# Mutating a minibinder against a radical SAM protein

The surface covered by this 84-residue minibinder comprised a helix near the target's amino terminus, several β-strands and neighboring loops. The target was a radical SAM core domain-containing protein from a marine sediment metagenome, possibly just one domain of it. All structures and binding effects described here were predicted by computation rather than measured in a laboratory.

Target sequence: MAAIELVRKDGLALPTVYNTGGYDLVETLKLLEGFIDIYMPDMKYADSAVAQELSTAPDYPQVNREAVKEMHRQVGDLQTEKGVATRGLLVRHLVLPNRLAGSFEIIDFLAEEISGKTAINIMDQYRPCYKASSHTKINRRPTIEEFESVRQYAIEKGLNVLL

Starting binder: GKKYKVKVFPFYDDDNGIIIVIIIIRFPDGKRYAIINIIDADDPGYFDSSAILIYDGKTIIIDIDIYYDPKDKKVDVDPSVRER

In silico complex, binder last:
Amino acid sequence: MAAIELVRKDGLALPTVYNTGGYDLVETLKLLEGFIDIYMPDMKYADSAVAQELSTAPDYPQVNREAVKEMHRQVGDLQTEKGVATRGLLVRHLVLPNRLAGSFEIIDFLAEEISGKTAINIMDQYRPCYKASSHTKINRRPTIEEFESVRQYAIEKGLNVLL
Amino acid sequence: GKKYKVKVFPFYDDDNGIIIVIIIIRFPDGKRYAIINIIDADDPGYFDSSAILIYDGKTIIIDIDIYYDPKDKKVDVDPSVRER
């Protein structure tokens, strides 16, 4: 609460962004309700076994999906006014090689269970310079075809693709 | 220099085992955003992320590099701002 008080004291009209890896409990998010204008979660993995291998968090996909549902309930779809984002959900997703992230399943979830207009930033850059946390990561980037197939699928499902 | 001014405020919540890192960015016209990051205090290491803001019709990327060492209870945050 002290951290939220700092944000409130520093500006009543100060837009507040919650930047997260997406591994958030719904109970914790409910404590933030009314204080967050823009939720910016990752959605990293659709598959529990991949989440176990890459992040040692086999429940990540379940926790992540429930978190995104709660975030969207609080703030809705991304809205802009005169070129400025003011409120809403903006999902970030990094495409991994060999369909390891489950990108199509994540897109289906967003379109079918969250909103057909969910804002998503689809990324293709795996940074090979990660030093402390990246020993188990795939050593290649996704191909242009791997990336583009995910991006096109999101467009075909109607999502608000922010590339 | 920078067009943007950035301040960082770490808050240690020992009861919940988390560190709350608030980054306040001030745009050249005086408007401000608060960006909240939460870190597991039991998970030491290097965390990087990028917040994406749409402001003045431009995409603003705030690269957030956070290093936490639980042995020293130190958080080092190195934010940087770029436009696309």

At the outset, the binder's third strand paired with the target strand carrying Val17 and Asn19, while its first two strands leaned against the helix. Each variant was made from and compared with the parent, the best design up to that point.

## Ala51→Pro/Thr59→Ile

Ala51→Pro/Thr59→Ile gave a far better predicted binder and became the parent. Loop residue Ala51 had only grazed target Asn19, whereas proline rested against it. In strand 6, isoleucine reached target Leu163, where threonine had made no steady contact. Binder Ile35 also settled onto target Val17, and the strand pairing lengthened. A stiffer loop and added hydrophobic contact may both have helped.

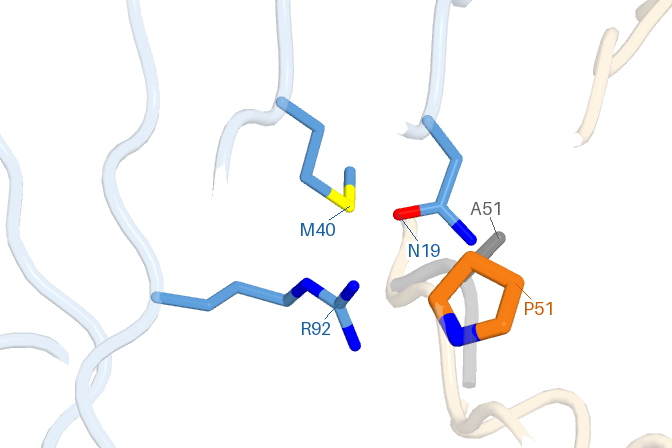
Ala51→Pro near target Asn19, Met40 and Arg92, with the old side chain gray, the new one orange and target residues blue. The close-ups each come from a single predicted structure, whose polar contacts are dashed; some don't hold up in repeat predictions, and the text doesn't count them.

## Ala34→Glu/Leu53→Pro

The Ala34→Glu/Leu53→Pro variant was a far poorer predicted binder. In strand 3, glutamate lost alanine's contacts with target Val7 and Leu14 and its backbone hydrogen bond to Pro15. Pro53 touched target Val17 and Ile38, but the binder shifted. Charge in a nonpolar site and proline within strand 5 were both plausible liabilities.

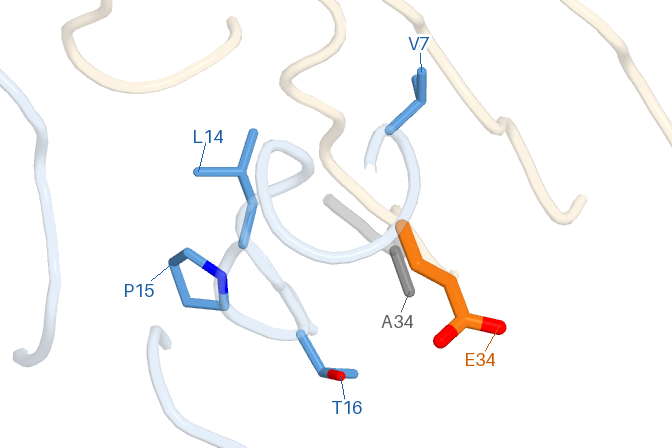
Ala34→Glu beside target Val7, Leu14, Pro15 and Thr16.

## Ile22→Val

Ile22→Val alone made a poorer predicted binder. From strand 2, isoleucine had spanned Ala3, Leu6 and Val7 of the target helix. Valine, one carbon smaller, no longer reached Val7, and the nearby strand pairing shortened. The extra carbon apparently helped seat the sheet against the helix.

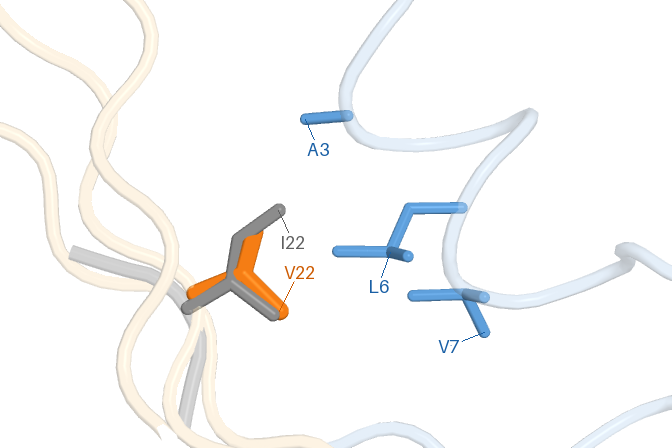
Ile22→Val facing target Ala3, Leu6 and Val7.

## Pro51→Ser/Ile52→Trp

A poorer predicted binder also came from Pro51→Ser/Ile52→Trp. Serine replaced proline's packing against target Asn19 with a hydrogen bond. In strand 5, tryptophan kept target Met40 and Asn121 but exchanged Leu90 for Arg92 and Met123. These new contacts may not have repaid the loss of loop rigidity or of isoleucine's fit.

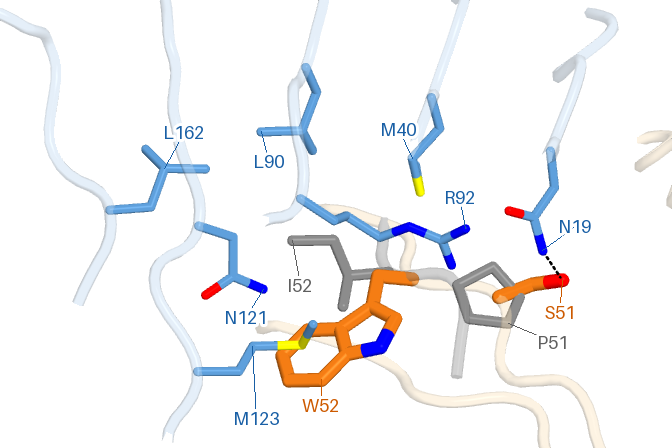
Pro51→Ser/Ile52→Trp among target residues including Asn19, Met40, Leu90 and Arg92.

## Ala34→Pro/Ile59→Thr

With Ala34→Pro/Ile59→Thr, the design was a far poorer predicted binder. Proline has no amide hydrogen to donate, and the backbone bond from position 34 to target Pro15 disappeared. Threonine scarcely reached target Leu163, against which isoleucine had packed. Either loss could have contributed.

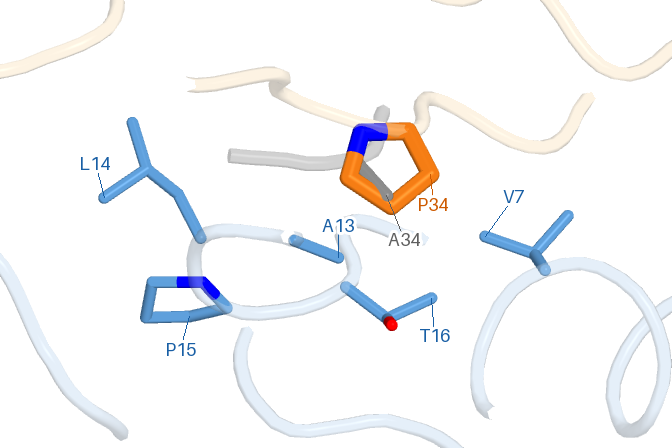
Ala34→Pro near target Val7, Leu14, Pro15 and Thr16.

## Ile22→Val/Ile35→Ser

Ile22→Val/Ile35→Ser produced a far poorer predicted binder. Val22 retained only Ala3 on the target helix, and the small, polar Ser35 merely brushed target Val17, which isoleucine had covered. The binder moved. Since Val22 alone had cost less, serine probably added to the damage.

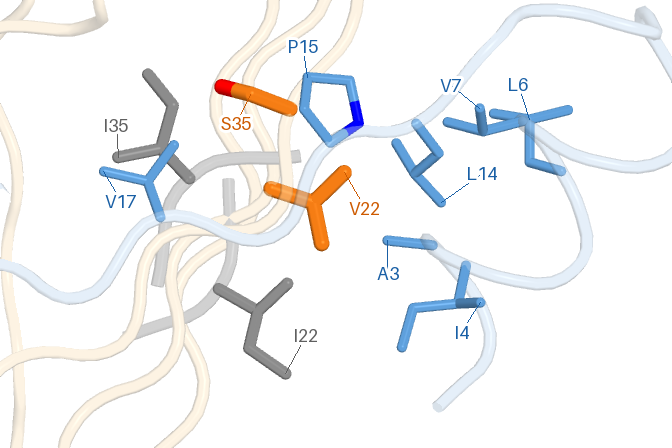
Ile22→Val/Ile35→Ser with target residues including Ala3, Val7 and Val17.

## Tyr33→Phe

The single mutation Tyr33→Phe yielded a better predicted binder and was carried forward. Both rings lay against target Pro15 from strand 3, so the contacts offered no clear explanation. Removing the hydroxyl may have suited these nonpolar surroundings.

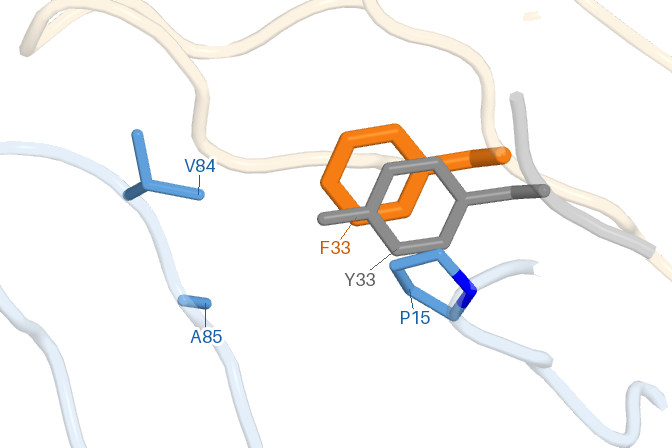
Tyr33→Phe beside target Pro15, Val84 and Ala85.

## Ile18→Lys/Asp43→Glu

Ile18→Lys/Asp43→Glu was a better predicted binder and became the next parent. Neither residue at position 18, in strand 2, touched the target steadily. At loop position 43, the longer glutamate formed a salt bridge to target Lys131 that aspartate had lacked, although the gain could not be assigned to either mutation.

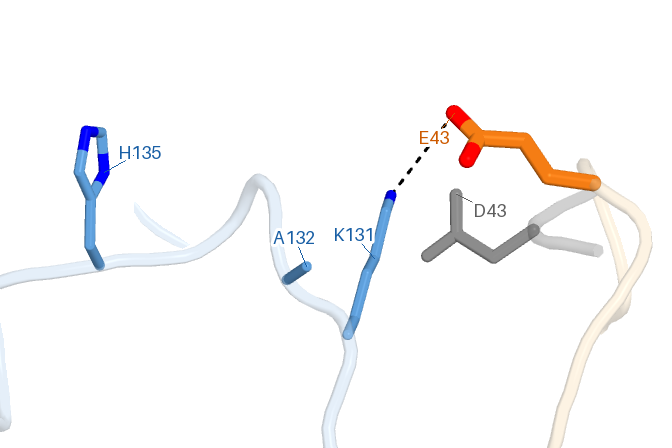
Asp43→Glu near target Lys131, Ala132 and His135.

## Leu53→Gly/Ile59→Asn

Combining Leu53→Gly/Ile59→Asn gave a far poorer predicted binder. Leu53 had lightly touched target Val17 and Ile59 had packed against Leu163, but neither replacement held a contact. The binder shifted, and its Ile52 left target Leu90 and Asn121. Glycine may have loosened strand 5, while polar asparagine was an unlikely partner for leucine.

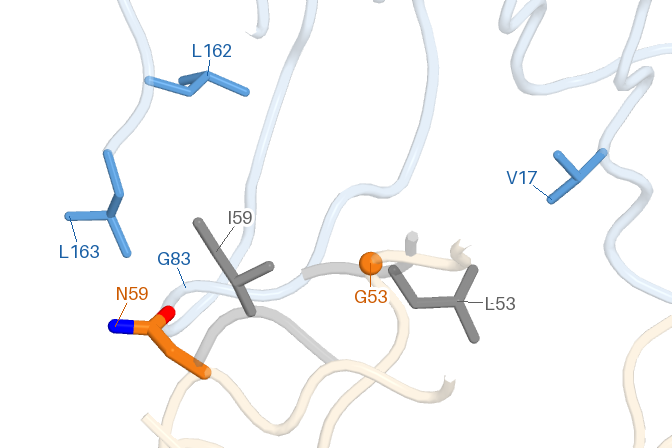
Leu53→Gly/Ile59→Asn with target Val17, Gly83, Leu162 and Leu163.

## Ile35→Arg/Tyr55→Val

Ile35→Arg/Tyr55→Val was a far poorer predicted binder, with no reliably modelled placement on the target. In the parent, Ile35 had covered target Val17, and Tyr55, in strand 5, had covered Val84. Introducing a charge at one site and removing a ring at the other probably disrupted hydrophobic packing, but the new contacts could not be assessed.

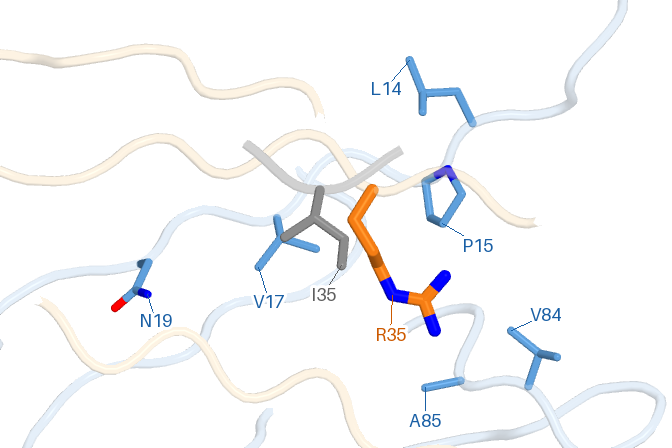
Ile35→Arg with target residues including Val17, Val84 and Ala85.

## Ile38→Met/Tyr46→Arg

After Ile38→Met/Tyr46→Arg, the design was a comparable predicted binder, and the parent was retained. Methionine preserved isoleucine's packing on target Tyr18 and Thr20 and its backbone bond to Asn19. In strand 4, arginine reached target Tyr130 where tyrosine had had no steady partner, without evident benefit.

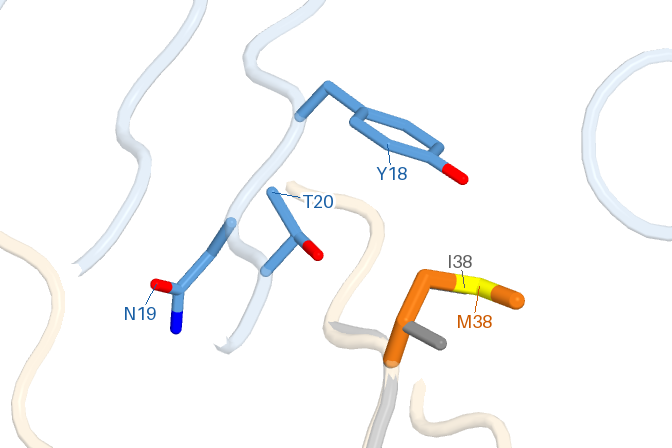
Ile38→Met along target Tyr18, Asn19 and Thr20.

## Asn37→Asp/Leu53→Phe

The pair Asn37→Asp/Leu53→Phe made a poorer predicted binder. Aspartate kept the hydrogen bond from strand 3 to target Asn19. Phenylalanine, unlike leucine, packed broadly against target Val17, Ile38, Val84 and Ala85, yet binder Ser49 lost target Asn19 and binder Ile59 lost target Leu163. The ring may have crowded the interface, or the new charge may have been costly.

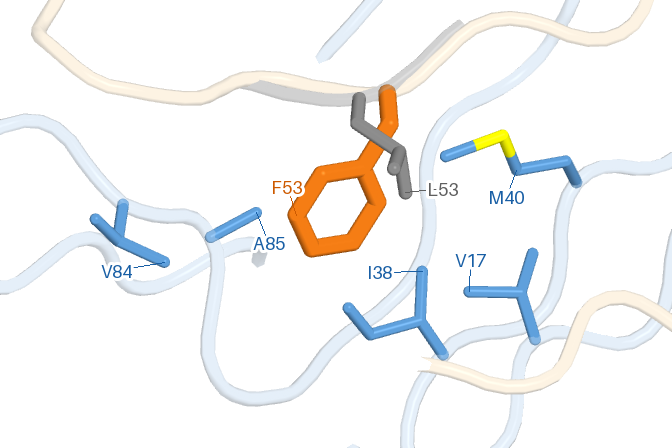
Leu53→Phe among target Val17, Ile38, Met40, Val84 and Ala85.

## Ile35→Phe

On its own, Ile35→Phe resulted in a poorer predicted binder. The ring still met target Val17, but binder Ile54 lost its packing against target Ala85. Hydrophobicity alone thus seemed insufficient, and isoleucine's compact, branched shape probably fitted better.

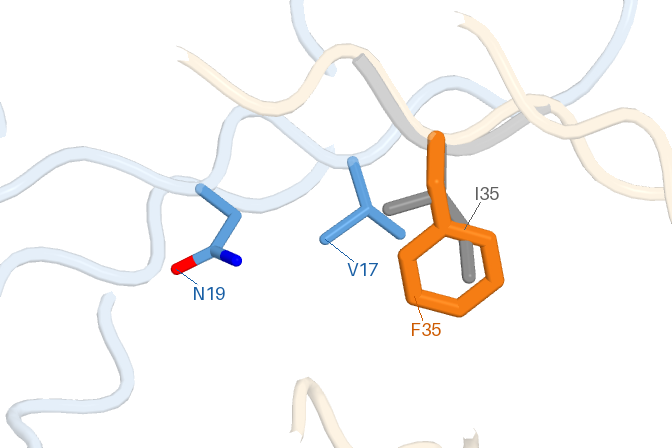
Ile35→Phe next to target Val17 and Asn19.

## Glu43→Trp/Tyr46→Lys

Glu43→Trp/Tyr46→Lys was neither a better nor a poorer predicted binder, so the parent stayed. Tryptophan gave up the salt bridge to target Lys131, and position 46 had no steady contact before or after. The salt bridge therefore appeared dispensable, casting doubt on it as the source of the earlier gain.

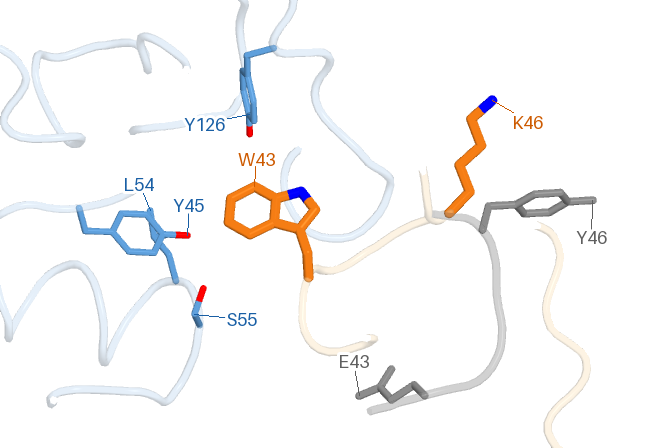
Glu43→Trp/Tyr46→Lys near target Tyr45, Leu54, Ser55 and Tyr126, with the old binder laid onto the new pose.

## Ile35→Asn/Tyr55→Leu

A far poorer predicted binder resulted from Ile35→Asn/Tyr55→Leu. The mutations replaced the side chains covering target Val17 and Val84, and again no dependable complex emerged. Every polar replacement at position 35 had accompanied a large decline, though always alongside another mutation.

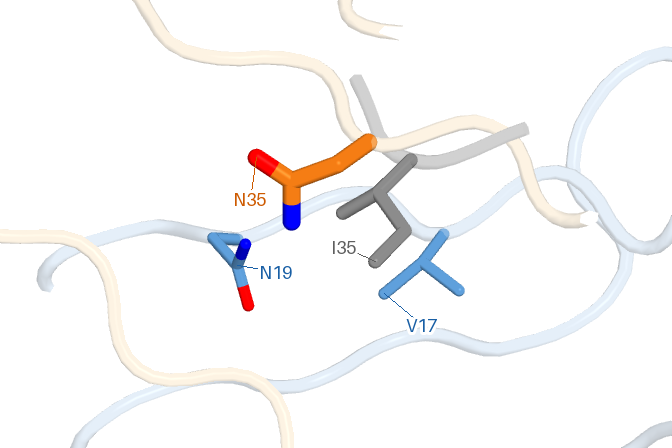
Ile35→Asn beside target Val17 and Asn19.

## Ile20→Asn/Ile38→Thr

Ile20→Asn/Ile38→Thr gave a similar predicted binder and was not adopted. In strand 2, asparagine largely withdrew from target Ala3. Threonine lost target Thr20 but kept Tyr18 and the backbone bond to Asn19. New salt bridges, from binder Lys18 and Arg32 to target Asp24 and Asp10 respectively, may have offset the reduced packing.

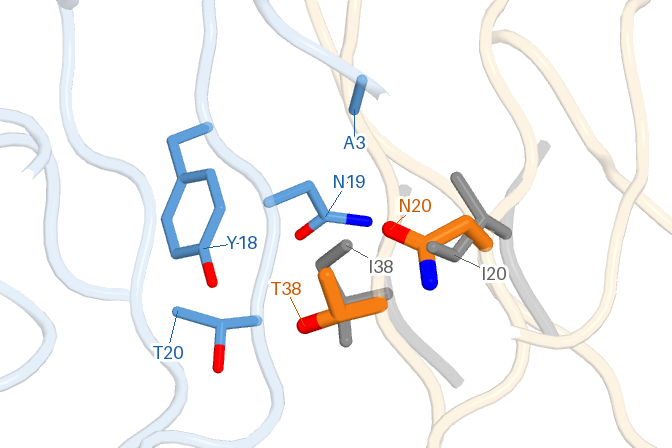
Ile20→Asn/Ile38→Thr with target Ala3, Tyr18, Asn19 and Thr20.

## Lys5→Pro/Ser49→Thr

The Lys5→Pro/Ser49→Thr variant was a better predicted binder and replaced the parent. Loop position 5 made no steady target contact in either form. In strand 4, threonine kept serine's hydrogen bond to target Asn19 and added one to Arg92, while binder Ser50 lost its backbone bond to that arginine. Threonine's preference for strands or proline's rigidity may have helped, but the two were not separated.

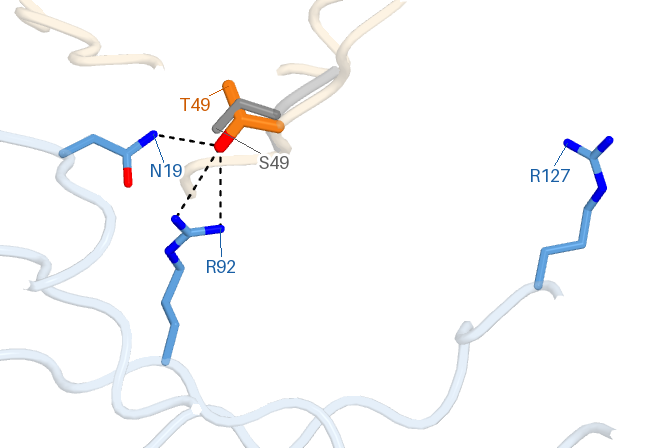
Ser49→Thr near target Asn19, Arg92 and Arg127.

## The resulting design

The best design carried Lys5→Pro/Ile18→Lys/Tyr33→Phe/Asp43→Glu/Ser49→Thr/Ala51→Pro/Thr59→Ile. It was a far better predicted binder than the starting sequence, with a confidently modelled interface.

Final binder: GKKYPVKVFPFYDDDNGKIIVIIIIRFPDGKRFAIINIIDADEPGYFDTSPILIYDGKIIIIDIDIYYDPKDKKVDVDPSVRER

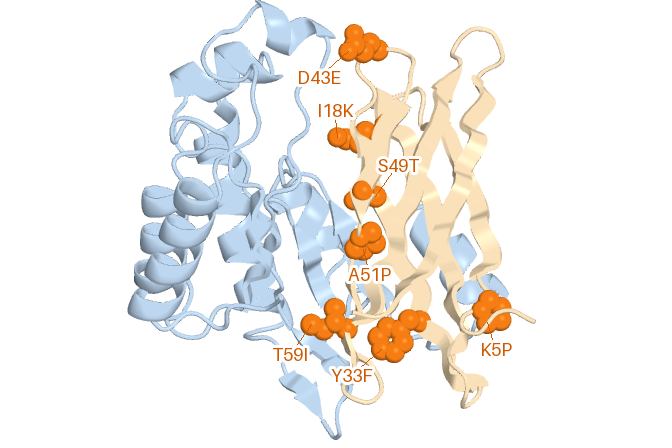
The whole final complex, with the target pale blue, the binder pale orange and side chains that differ from the start as orange spheres.

## What the predictions favored

The predictions favored a binder that paired its third strand with the target backbone at Pro15, Val17 and Asn19, supported by backbone bonds from binder positions 54, 56 and 57 to target Ala85 and Gly83. Around this framework they preferred closely fitting nonpolar side chains: Ile22 against the target helix, Phe33 on target Pro15, a small Ala34 by target Leu14, and Ile35 on target Val17. Single mutations supported the choices at 22, 33 and 35.

Evidence from paired mutations also pointed to keeping binder Pro51 and Leu53, along with Ile52 on target Leu90, Tyr55 on target Val84 and Ile59 on target Leu163. Neutral polar residues, binder Asn37 and Thr49, supplied hydrogen bonds to target Asn19 and, from the threonine, Arg92. Binder positions 20, 38, 43 and 46 appeared more tolerant.

The changes to avoid, on this computed evidence, were shortening Ile22, putting proline or glycine into the contacting strands, placing polar or charged groups at 34, 35 or 59, and introducing large rings at 35, 52 or 53. Preserving strand pairing and side-chain fit seemed to matter more than adding contacts.